Mutating an antibody Fv against a PepSY-like protein

The target is a putative beta-lactamase-inhibitor-like PepSY-like domain-containing protein from Bacteroidota.

Target sequence: MKNLILVAAMAISAVGFAQTKDKKEVPKVVKEAFQKEYPNTKVKWDVEKDGFEAEFKMNGKEASADYDKAGHKLATEIEISKTEFPAKALAYIATTYPNKKIKETAKITDNKNVITYEAEVKIDGKDSDLIFDASGNFLKRK

Starting Fv, numbered sequentially along each chain: VH: QVQLVQSGAEVKKPGASVKVSCKAFGYTFTSHGMHWVRQAPGQGLEWVGWINPKSGETNYAQKFQGRVTMTRDTSISTAYMELSRLRSDDTAVYYCARTRKGSDTIKIWGQGTMVTVSS VL: DIQMTQSPSSVSASVGDRVTIACRASESIRFKLNWYQQRPGKAPQLLIYAGDLLQSGVPSRFSGSGSGTDFTLTINSLQPEDFATYYCQQRRDTPYTFGGGTKLEIK

Structure prediction before any mutation:
């Protein structure tokens, strides 16, 4: 298998929020941007160091969307079935992490419409996210 | 109409094997995952395993690993579950079950196949 | 394996009653919980998925709530056809384990 050129993609995943005495509230502009795109949708907000993550459900699937403080949507993550996950990515996981179970598969669309795929796998007792490009080539482990 | 039709009831002796079939109707067989779930008489539901009909990839509950084999024949839209080295506590109704589109949630169930293991 | 604990194991109720069934996971499953109804002698039927989403064709008197480890199924204004056994199932990680079931009986 040839080594793939890693795309220097921004990892649009929840950035750890340090426990502090003050929690930032979600700006009104962010809540309004979410409500405009996802009307009548229950949401749970996570506050991150550099942004805000909306956790919600869409068409029977778990979903999340990342926003900056100005209300621009940076990325959307949607749960997908393993039958929809790229076959090349599934083969990579089976070869590289034999006997490891895939806990979750998702499709990520960023604000430039770049598609990546994410598989959550427990490796050495820790949940890890494996990121693949649209063709199923391994990009990184997070 | 989406439907899963399973093979008929089986009576087996301990140590034998059983192969249950599940024929799919009314949808593209390879587009949805197929699960197998069993239920012993008077008991709850127990997940046995899963097959991706497109790739043939499988995942089995650990207690069945080494005794269960899940296969499919895409040309006749049929999934199979074979359980070997049968023992009396394998007596159960075995269901095939298809997922919702685009998810791993079980939605469509076959009618069940009773497998009885007795000496 | 993720253990699913359902309570109560049985409940007796009358037509028109409100019933709540609990399901607890041994670790967080986020929203990856399904509820099934099984009538005697029949295959299970999907009621609720993703914790609180109602499957098409299921009456609105059924509702789900919860996330993480603690989930509930609520049946408002019980009807005669609701007397069945109810199972929760997690789909966070294989094996996709079921709860032990709750048998709902007519009083």
């Amino acid at each position: 298998m040839k080594n793939l050129i890693l795309v220097a993609a921004m990892a649009i995943s929840a950035v750890g929020f340090a426990q502090t005495k003050d929690k930032k509230e979600v700006p009104k502009v962010v809540k309004e941007a979410f409500q405009k795109e996802y009307p009548n949708t229950k949401v749970k907000w996570d506050v991150e160091k550099d942004g805000f993550e909306a956790e919600f459900k869409m068409n029977g699937k778990e979903a999340s969307a990342d926003y900056d403080k100005a209300g621009h949507k940076l990325a959307t993550e949607i749960e997908i079935s393993k039958t929809e996950f790229p076959a090349k990515a599934l083969a990579y996981i089976a070869t590289t992490y034999p006997n490891k179970k895939i806990k979750e598969t998702a499709k990520i669309t960023d604000n430039k419409n770049v598609i990546t795929y994410e598989a959550e796998v427990k490796i050495d007792g820790k949940d890890s996210d494996l990121i693949f490009d649209a063709s199923g080539n391994f990009l990184k482990r997070k | 109409q989406v439907q899963l039709v399973q093979s008929g009831a089986e009576v087996k002796k301990p140590g034998a094997s059983v192969k249950v079939s599940c024929k799919a109707f009314g949808y593209t067989f390879t587009s949805h995952g197929m699960h197998w779930v069993r239920q012993a008489p008077g008991q709850g539901l127990e997940w046995v395993g899963w097959i991706n009909p497109k790739s043939g990839e499988t995942n089995y509950a650990q207690k069945f690993q080494g005794r269960v084999t899940m296969t499919r024949d895409t040309s006749i839209s049929t999934a199979y579950m074979e359980l070997s080295r049968l023992r009396s506590d394998d007596t159960a109704v075995y269901y095939c079950a298809r997922t919702r589109k685009g998810s791993d949630t079980i939605k469509i169930w076959g009618q069940g196949t009773m497998v009885t293991v007795s000496s | 394996d993720i253990q699913m604990t359902q309570s109560p194991s049985s409940v007796s109720a009358s037509v028109g009653d409100r019933v709540t069934i609990a399901c607890r996971a041994s670790e967080s499953i986020r929203f990856k919980l399904n509820w099934y109804q099984q009538r005697p002698g029949k295959a299970p039927q999907l009621l609720i998925y993703a914790g609180d989403l109602l499957q098409s064709g299921v009456p609105s008197r059924f509702s789900g709530s919860g996330s993480g480890t603690d989930f509930t199924l609520t049946i408002n204004s019980l009807q005669p056809e609701d007397f069945a056994t109810y199972y929760c199932q997690q789909r966070r990680d294989t094996p996709y384990t079921f709860g032990g079931g709750t048998k709902l009986e007519i009083k």

The structures and binding effects described here, however plausible, are computed rather than measured.

Step 1. Heavy-chain G102Y + light-chain D52P replaces a glycine that hydrogen-bonds backbone to backbone with target S81 and an aspartate salt-bridged to target K57. Put simply, the pair is predicted to make the binder stick far less tightly than the starting design, our incumbent. No reliable pose emerges; tyrosine may crowd its loop, and proline cannot keep the bridge.

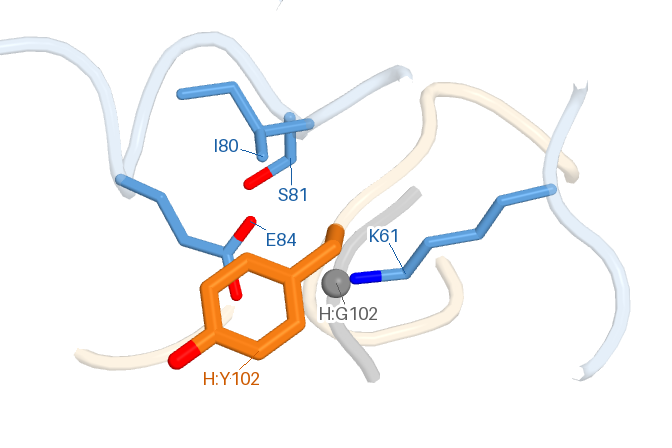
Heavy-chain G102Y on the earlier pose near target S81 and E84, with the old side chain gray, the new orange and target residues blue. Only one of the repeated predictions is pictured each time, with dashes for its possible hydrogen bonds; the text follows the consensus of the predictions, so the two can differ.

Step 2. Light-chain D52Q+R92Y changes that same aspartate and an arginine that bridges target E104 and E120 but sits near positively charged K103. Assessed for predicted binding, the variant badly underperforms the incumbent. Its placement is uncertain. Losing the aspartate's charge may contribute, though neither mutation is isolated.

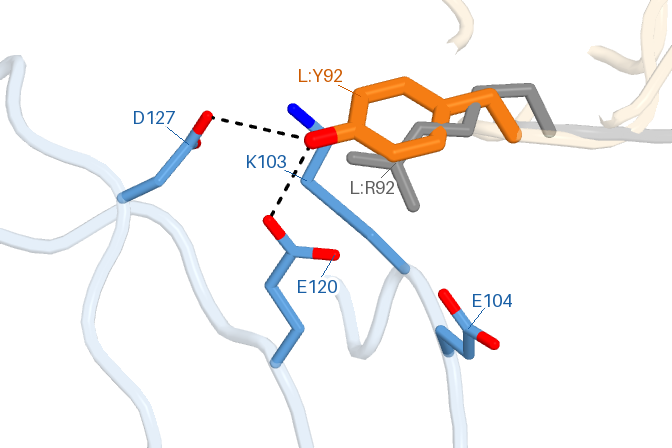
Light-chain R92Y beside target K103, E104 and E120.

Step 3. Heavy-chain G102A + light-chain T94V alters the glycine at target S81 and a threonine hydrogen-bonded to target K101. Computed against the incumbent, the outcome is negative for binding. The pose is unresolved, but valine lacks threonine's hydroxyl, and the heavy-chain loop may need glycine's flexibility.

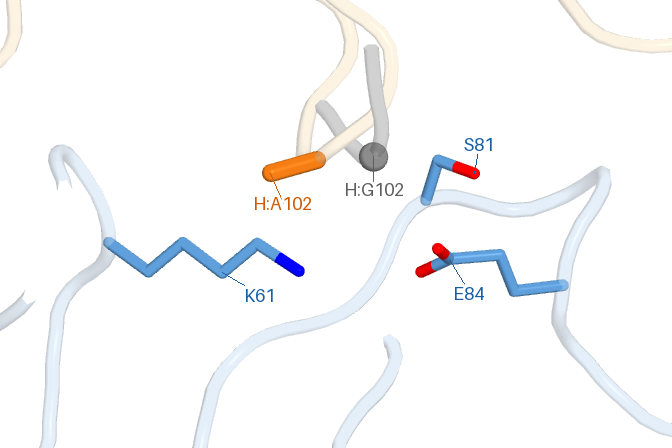
Heavy-chain G102A on the earlier pose, near target K61, S81 and E84.

Step 4. Here we examine heavy-chain N59R + light-chain R30S. The asparagine grazes target K101, and the arginine bridges target E62 and E104. Predicted binding is greatly diminished. There is no dependable structure, but adding positive charge near a lysine while removing it from two glutamates seems unfavorable.

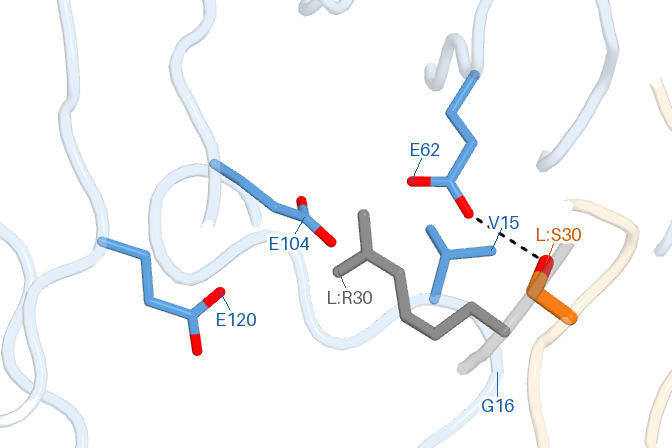
Light-chain R30S with target E62, E104 and E120.

Step 5. Heavy-chain G33Y+E57W + light-chain R30L replaces two residues that brush target T83 and L90, respectively, and the same bridging arginine. With these mutations, modelled binding comes out far weaker than the incumbent's. The binder cannot be placed reliably; added bulk and lost salt bridges are both plausible causes.

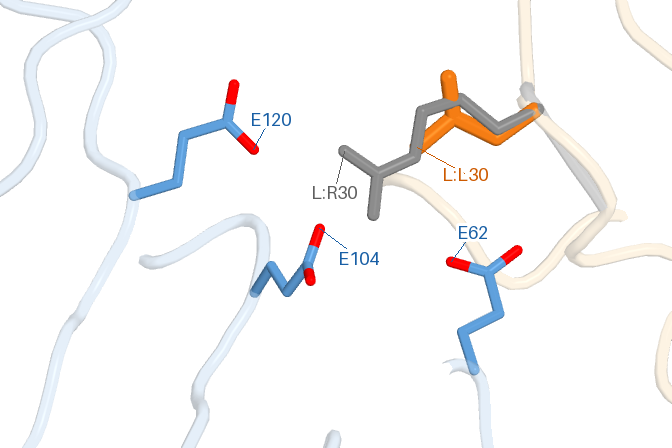
Light-chain R30L on the earlier pose, near target E62, E104 and E120.

Step 6. Heavy-chain D104R + light-chain R91F changes the salt-bridge partners of target K82 and E79, respectively. In this binder, the pair sharply reduces predicted binding. No clear pose results, perhaps because arginine would repel the lysine and phenylalanine cannot balance the glutamate's charge.

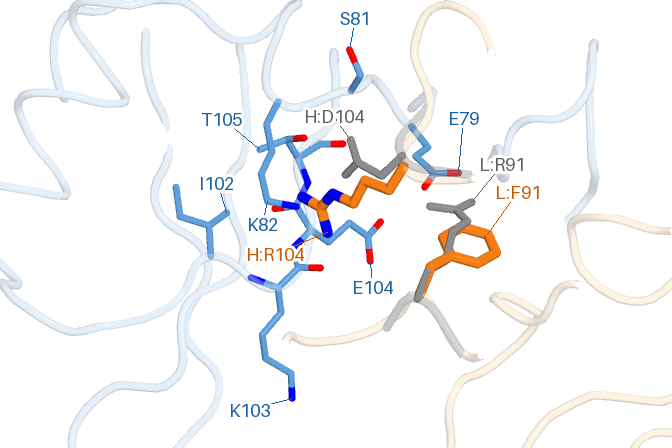
Heavy-chain D104R + light-chain R91F on the earlier pose, near target E79 and K82.

Step 7. Heavy-chain N52D+D104R + light-chain L53S repeats that charge reversal, also changing an asparagine that skims target K82 and T83 and a leucine resting on target G60. Put simply, the binder is expected to stick far less tightly. The pose is again uncertain, and the reversal is the common suspect, though never tested alone.

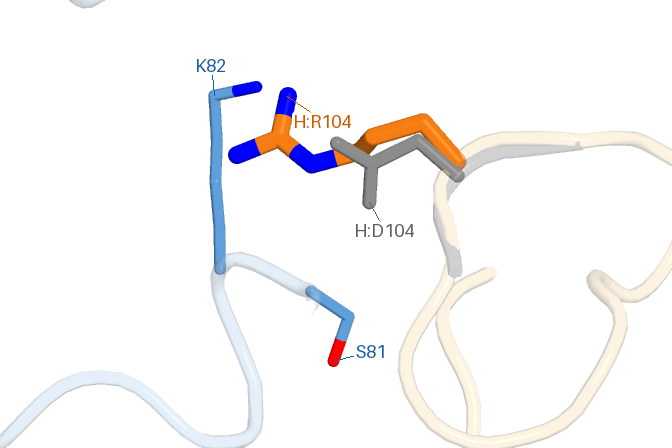
Heavy-chain D104R on the earlier pose, beside target S81 and K82.

Step 8. Heavy-chain R100K + light-chain E27Q swaps an arginine that just reaches target N59 and a glutamate with no lasting contact. Assessed computationally, the binder performs like the incumbent, which stays. Neither new residue holds the target, which probably explains the tolerance, although some polar contacts rearrange elsewhere.

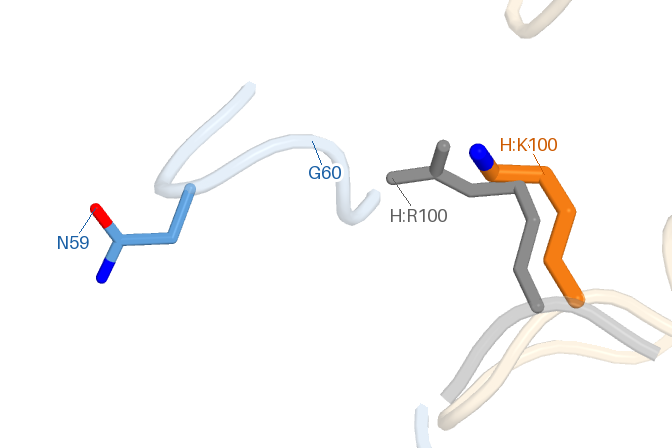
Heavy-chain R100K near target N59 and G60.

Step 9. In heavy-chain S31N+W50F + light-chain A50S, the original serine grazes target T83, the tryptophan lies against target K82, and the alanine meets target K57 through packing and a backbone hydrogen bond. Computed against the incumbent, the outcome is positive for binding, and all three carry forward. Heavy-chain N31 and K54 now form backbone-mediated hydrogen bonds with target T83, heavy-chain F50 touches the lysine only lightly, and light-chain S50 keeps alanine's contacts. Better anchoring at target T83 may explain the gain, but no single mutation can claim it.

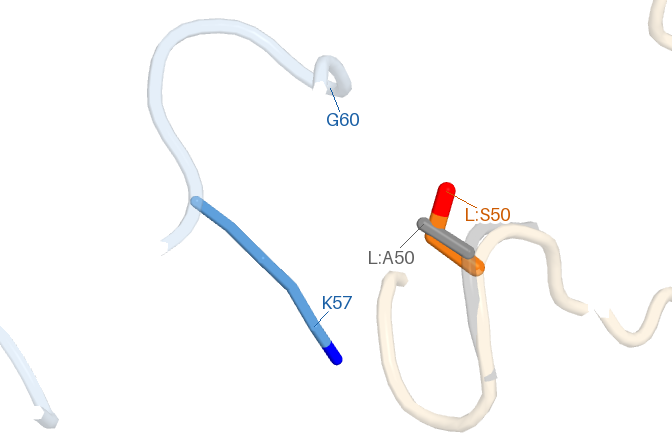
Light-chain A50S beside target K57 and G60.

Step 10. Here we examine heavy-chain K107A + light-chain R92Y. The lysine has no stable target contact, while the arginine bridges target E120 close to K103. Predicted binding is enhanced, giving a new incumbent. The tyrosine only brushes target K103, heavy-chain D104 gains contacts with target S81 and K82, and light-chain S50 replaces K32 in packing against target E62. Relieving charge repulsion may outweigh the lost bridge, which would point to light-chain D52Q as the trouble in step 2.

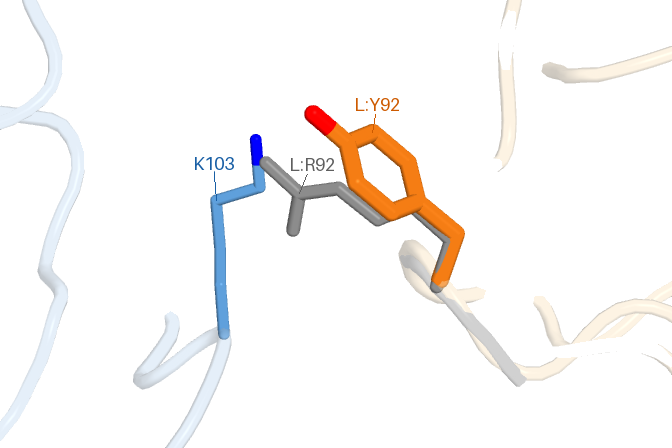
Light-chain R92Y near target K103, with the old binder laid onto the new pose.

Step 11. Heavy-chain N31S+F50W + light-chain Y92R reverts three residues, the first hydrogen-bonded to target T83 and the others lightly touching target K82 and K103. With these reversions, predicted binding comes out weaker than the incumbent's. Serine keeps the backbone bond, tryptophan regains its packing, and arginine bridges target E104 and E120 again. Renewed repulsion from target K103 may offset those contacts, though the three effects cannot be separated.

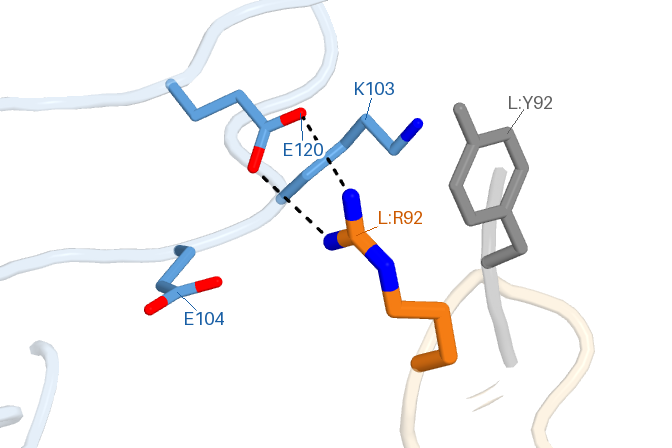
Light-chain Y92R among target K103, E104 and E120.

Step 12. Light-chain S50G+P95H replaces a serine hydrogen-bonded to target K57 and E62 and a proline without persistent contact. In this binder, the pair reduces modelled binding. Glycine keeps only the backbone bond to target K57, the pose shifts, and light-chain K32 and R91 lose their bridges to target E62. Either the missing hydroxyl or the loss of proline's rigidity could be responsible.

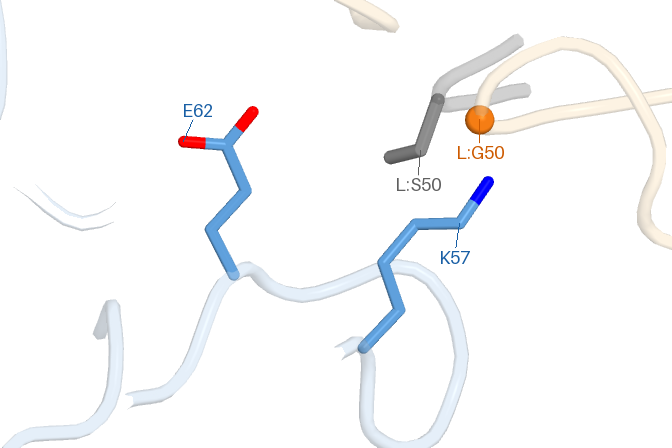
Light-chain S50G beside target K57 and E62.

Step 13. Heavy-chain S103V changes a serine in glancing contact with target I80 and S81. Put simply, it makes the binder stick less tightly in the prediction. Valine settles against target K61, so the contacts do not readily explain the loss; a branched, nonpolar residue may suit this loop poorly.

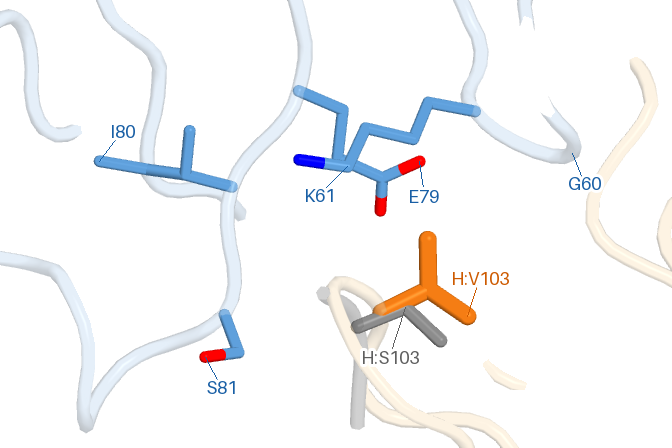
Heavy-chain S103V near target K61, I80 and S81.

Step 14. Light-chain Q55H replaces a glutamine that makes no sustained target contact. Assessed for predicted binding, the variant performs like the incumbent and is not kept. Histidine does not engage the target either, presumably why little changes.

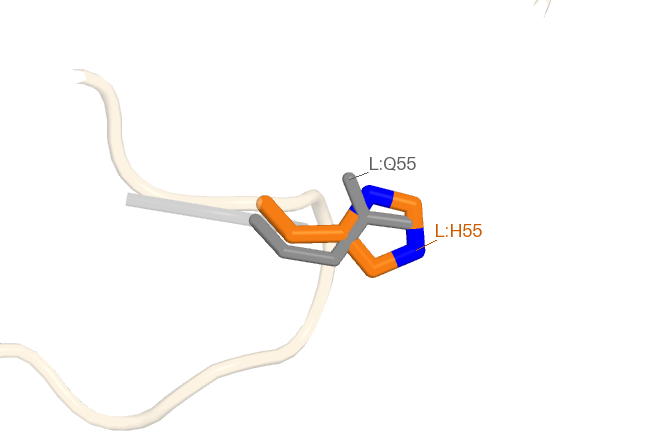
Light-chain Q55H, with no target residue close enough to draw.

Step 15. Heavy-chain T30A+G33A alters two residues that skim target T83. Computed against the incumbent, the outcome is strongly negative for binding. Both alanines still skim it, but heavy-chain D104 now approaches the like charge of target E79, and light-chain S50 loses its hold on target E62. The damage looks indirect, perhaps through altered loop geometry.

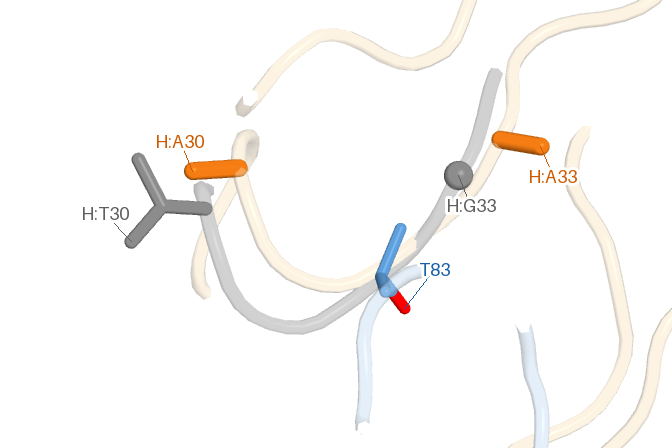
Heavy-chain T30A+G33A beside target T83.

Step 16. Here we examine light-chain Y96E, at a tyrosine that only just reaches target K82. Predicted binding is enhanced, and the mutation joins the incumbent. Glutamate makes no lasting contact itself, but light-chain F31 and K32 gain packing against target E55 and E62, respectively. Longer-range attraction to target K82, or a subtle settling of the interface, could account for the gain.

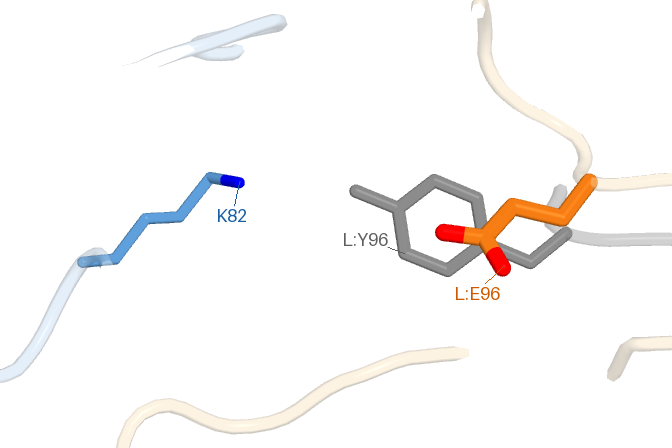
Light-chain Y96E near target K82.

Step 17. Heavy-chain D104E + light-chain D93Q changes two aspartates. The first lies against target S81 and holds K82 by a salt bridge and a bond to its backbone; the second bridges target K103 and K122. With this pair, predicted binding comes out far weaker than the incumbent's. Glutamate keeps the packing and hydrogen bond but loses the bridge, while glutamine merely grazes its lysines. Both reach and charge seem to matter, though their shares are unknown.

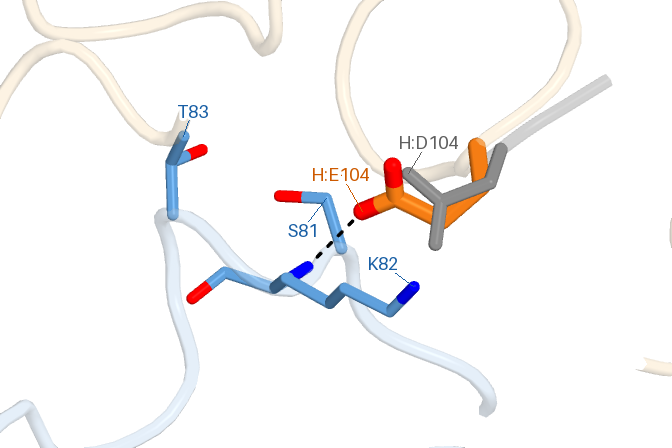
Heavy-chain D104E beside target S81, K82 and T83.

The best design is the incumbent from step 16, carrying heavy-chain S31N+W50F+K107A and light-chain A50S+R92Y+Y96E. It is predicted to bind far better than the starting Fv.

Final Fv: VH: QVQLVQSGAEVKKPGASVKVSCKAFGYTFTNHGMHWVRQAPGQGLEWVGFINPKSGETNYAQKFQGRVTMTRDTSISTAYMELSRLRSDDTAVYYCARTRKGSDTIAIWGQGTMVTVSS VL: DIQMTQSPSSVSASVGDRVTIACRASESIRFKLNWYQQRPGKAPQLLIYSGDLLQSGVPSRFSGSGSGTDFTLTINSLQPEDFATYYCQQRYDTPETFGGGTKLEIK

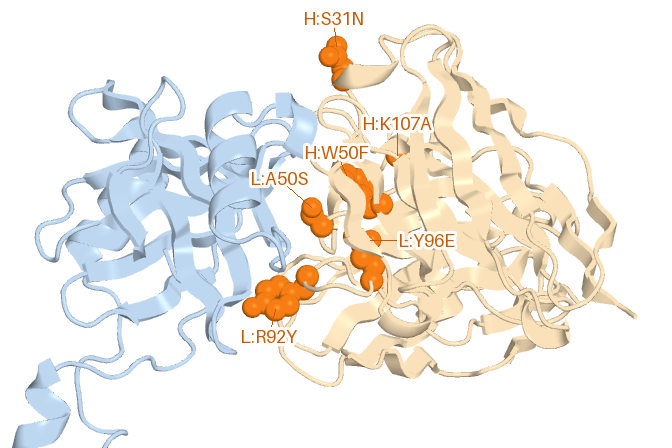
The final complex, with the target pale blue, the binder pale orange and side chains that differ from the start as orange spheres.

Against this target, the predictions favor accurately placed complementary charges. Light-chain R30, K32 and R91 supply positive side chains to the acidic patch of target E62, E79 and E104. Aspartates meet the target's lysines: heavy-chain D104 pairs with target K82, light-chain D52 with target K42 and K57, and light-chain D93 with target K103 and K122. Around them, light-chain F31 and L53 provide nonpolar packing against target K57, light-chain S50 offers a small hydroxyl to target E62, and heavy-chain N31 and K54 hydrogen-bond with target T83. Glutamate is preferred to tyrosine at light-chain 96, the only gain traced to a single mutation, and a neutral residue appears preferable to arginine at light-chain 92.

Mostly on the evidence of combined mutations, the predictions also favor keeping heavy-chain G33, G102 and S103 small. They argue against neutralizing, reversing or lengthening the bridging aspartates, stripping the charge from light-chain R30 or R91, and putting positive charge beside a target lysine, even where that adds a salt bridge nearby.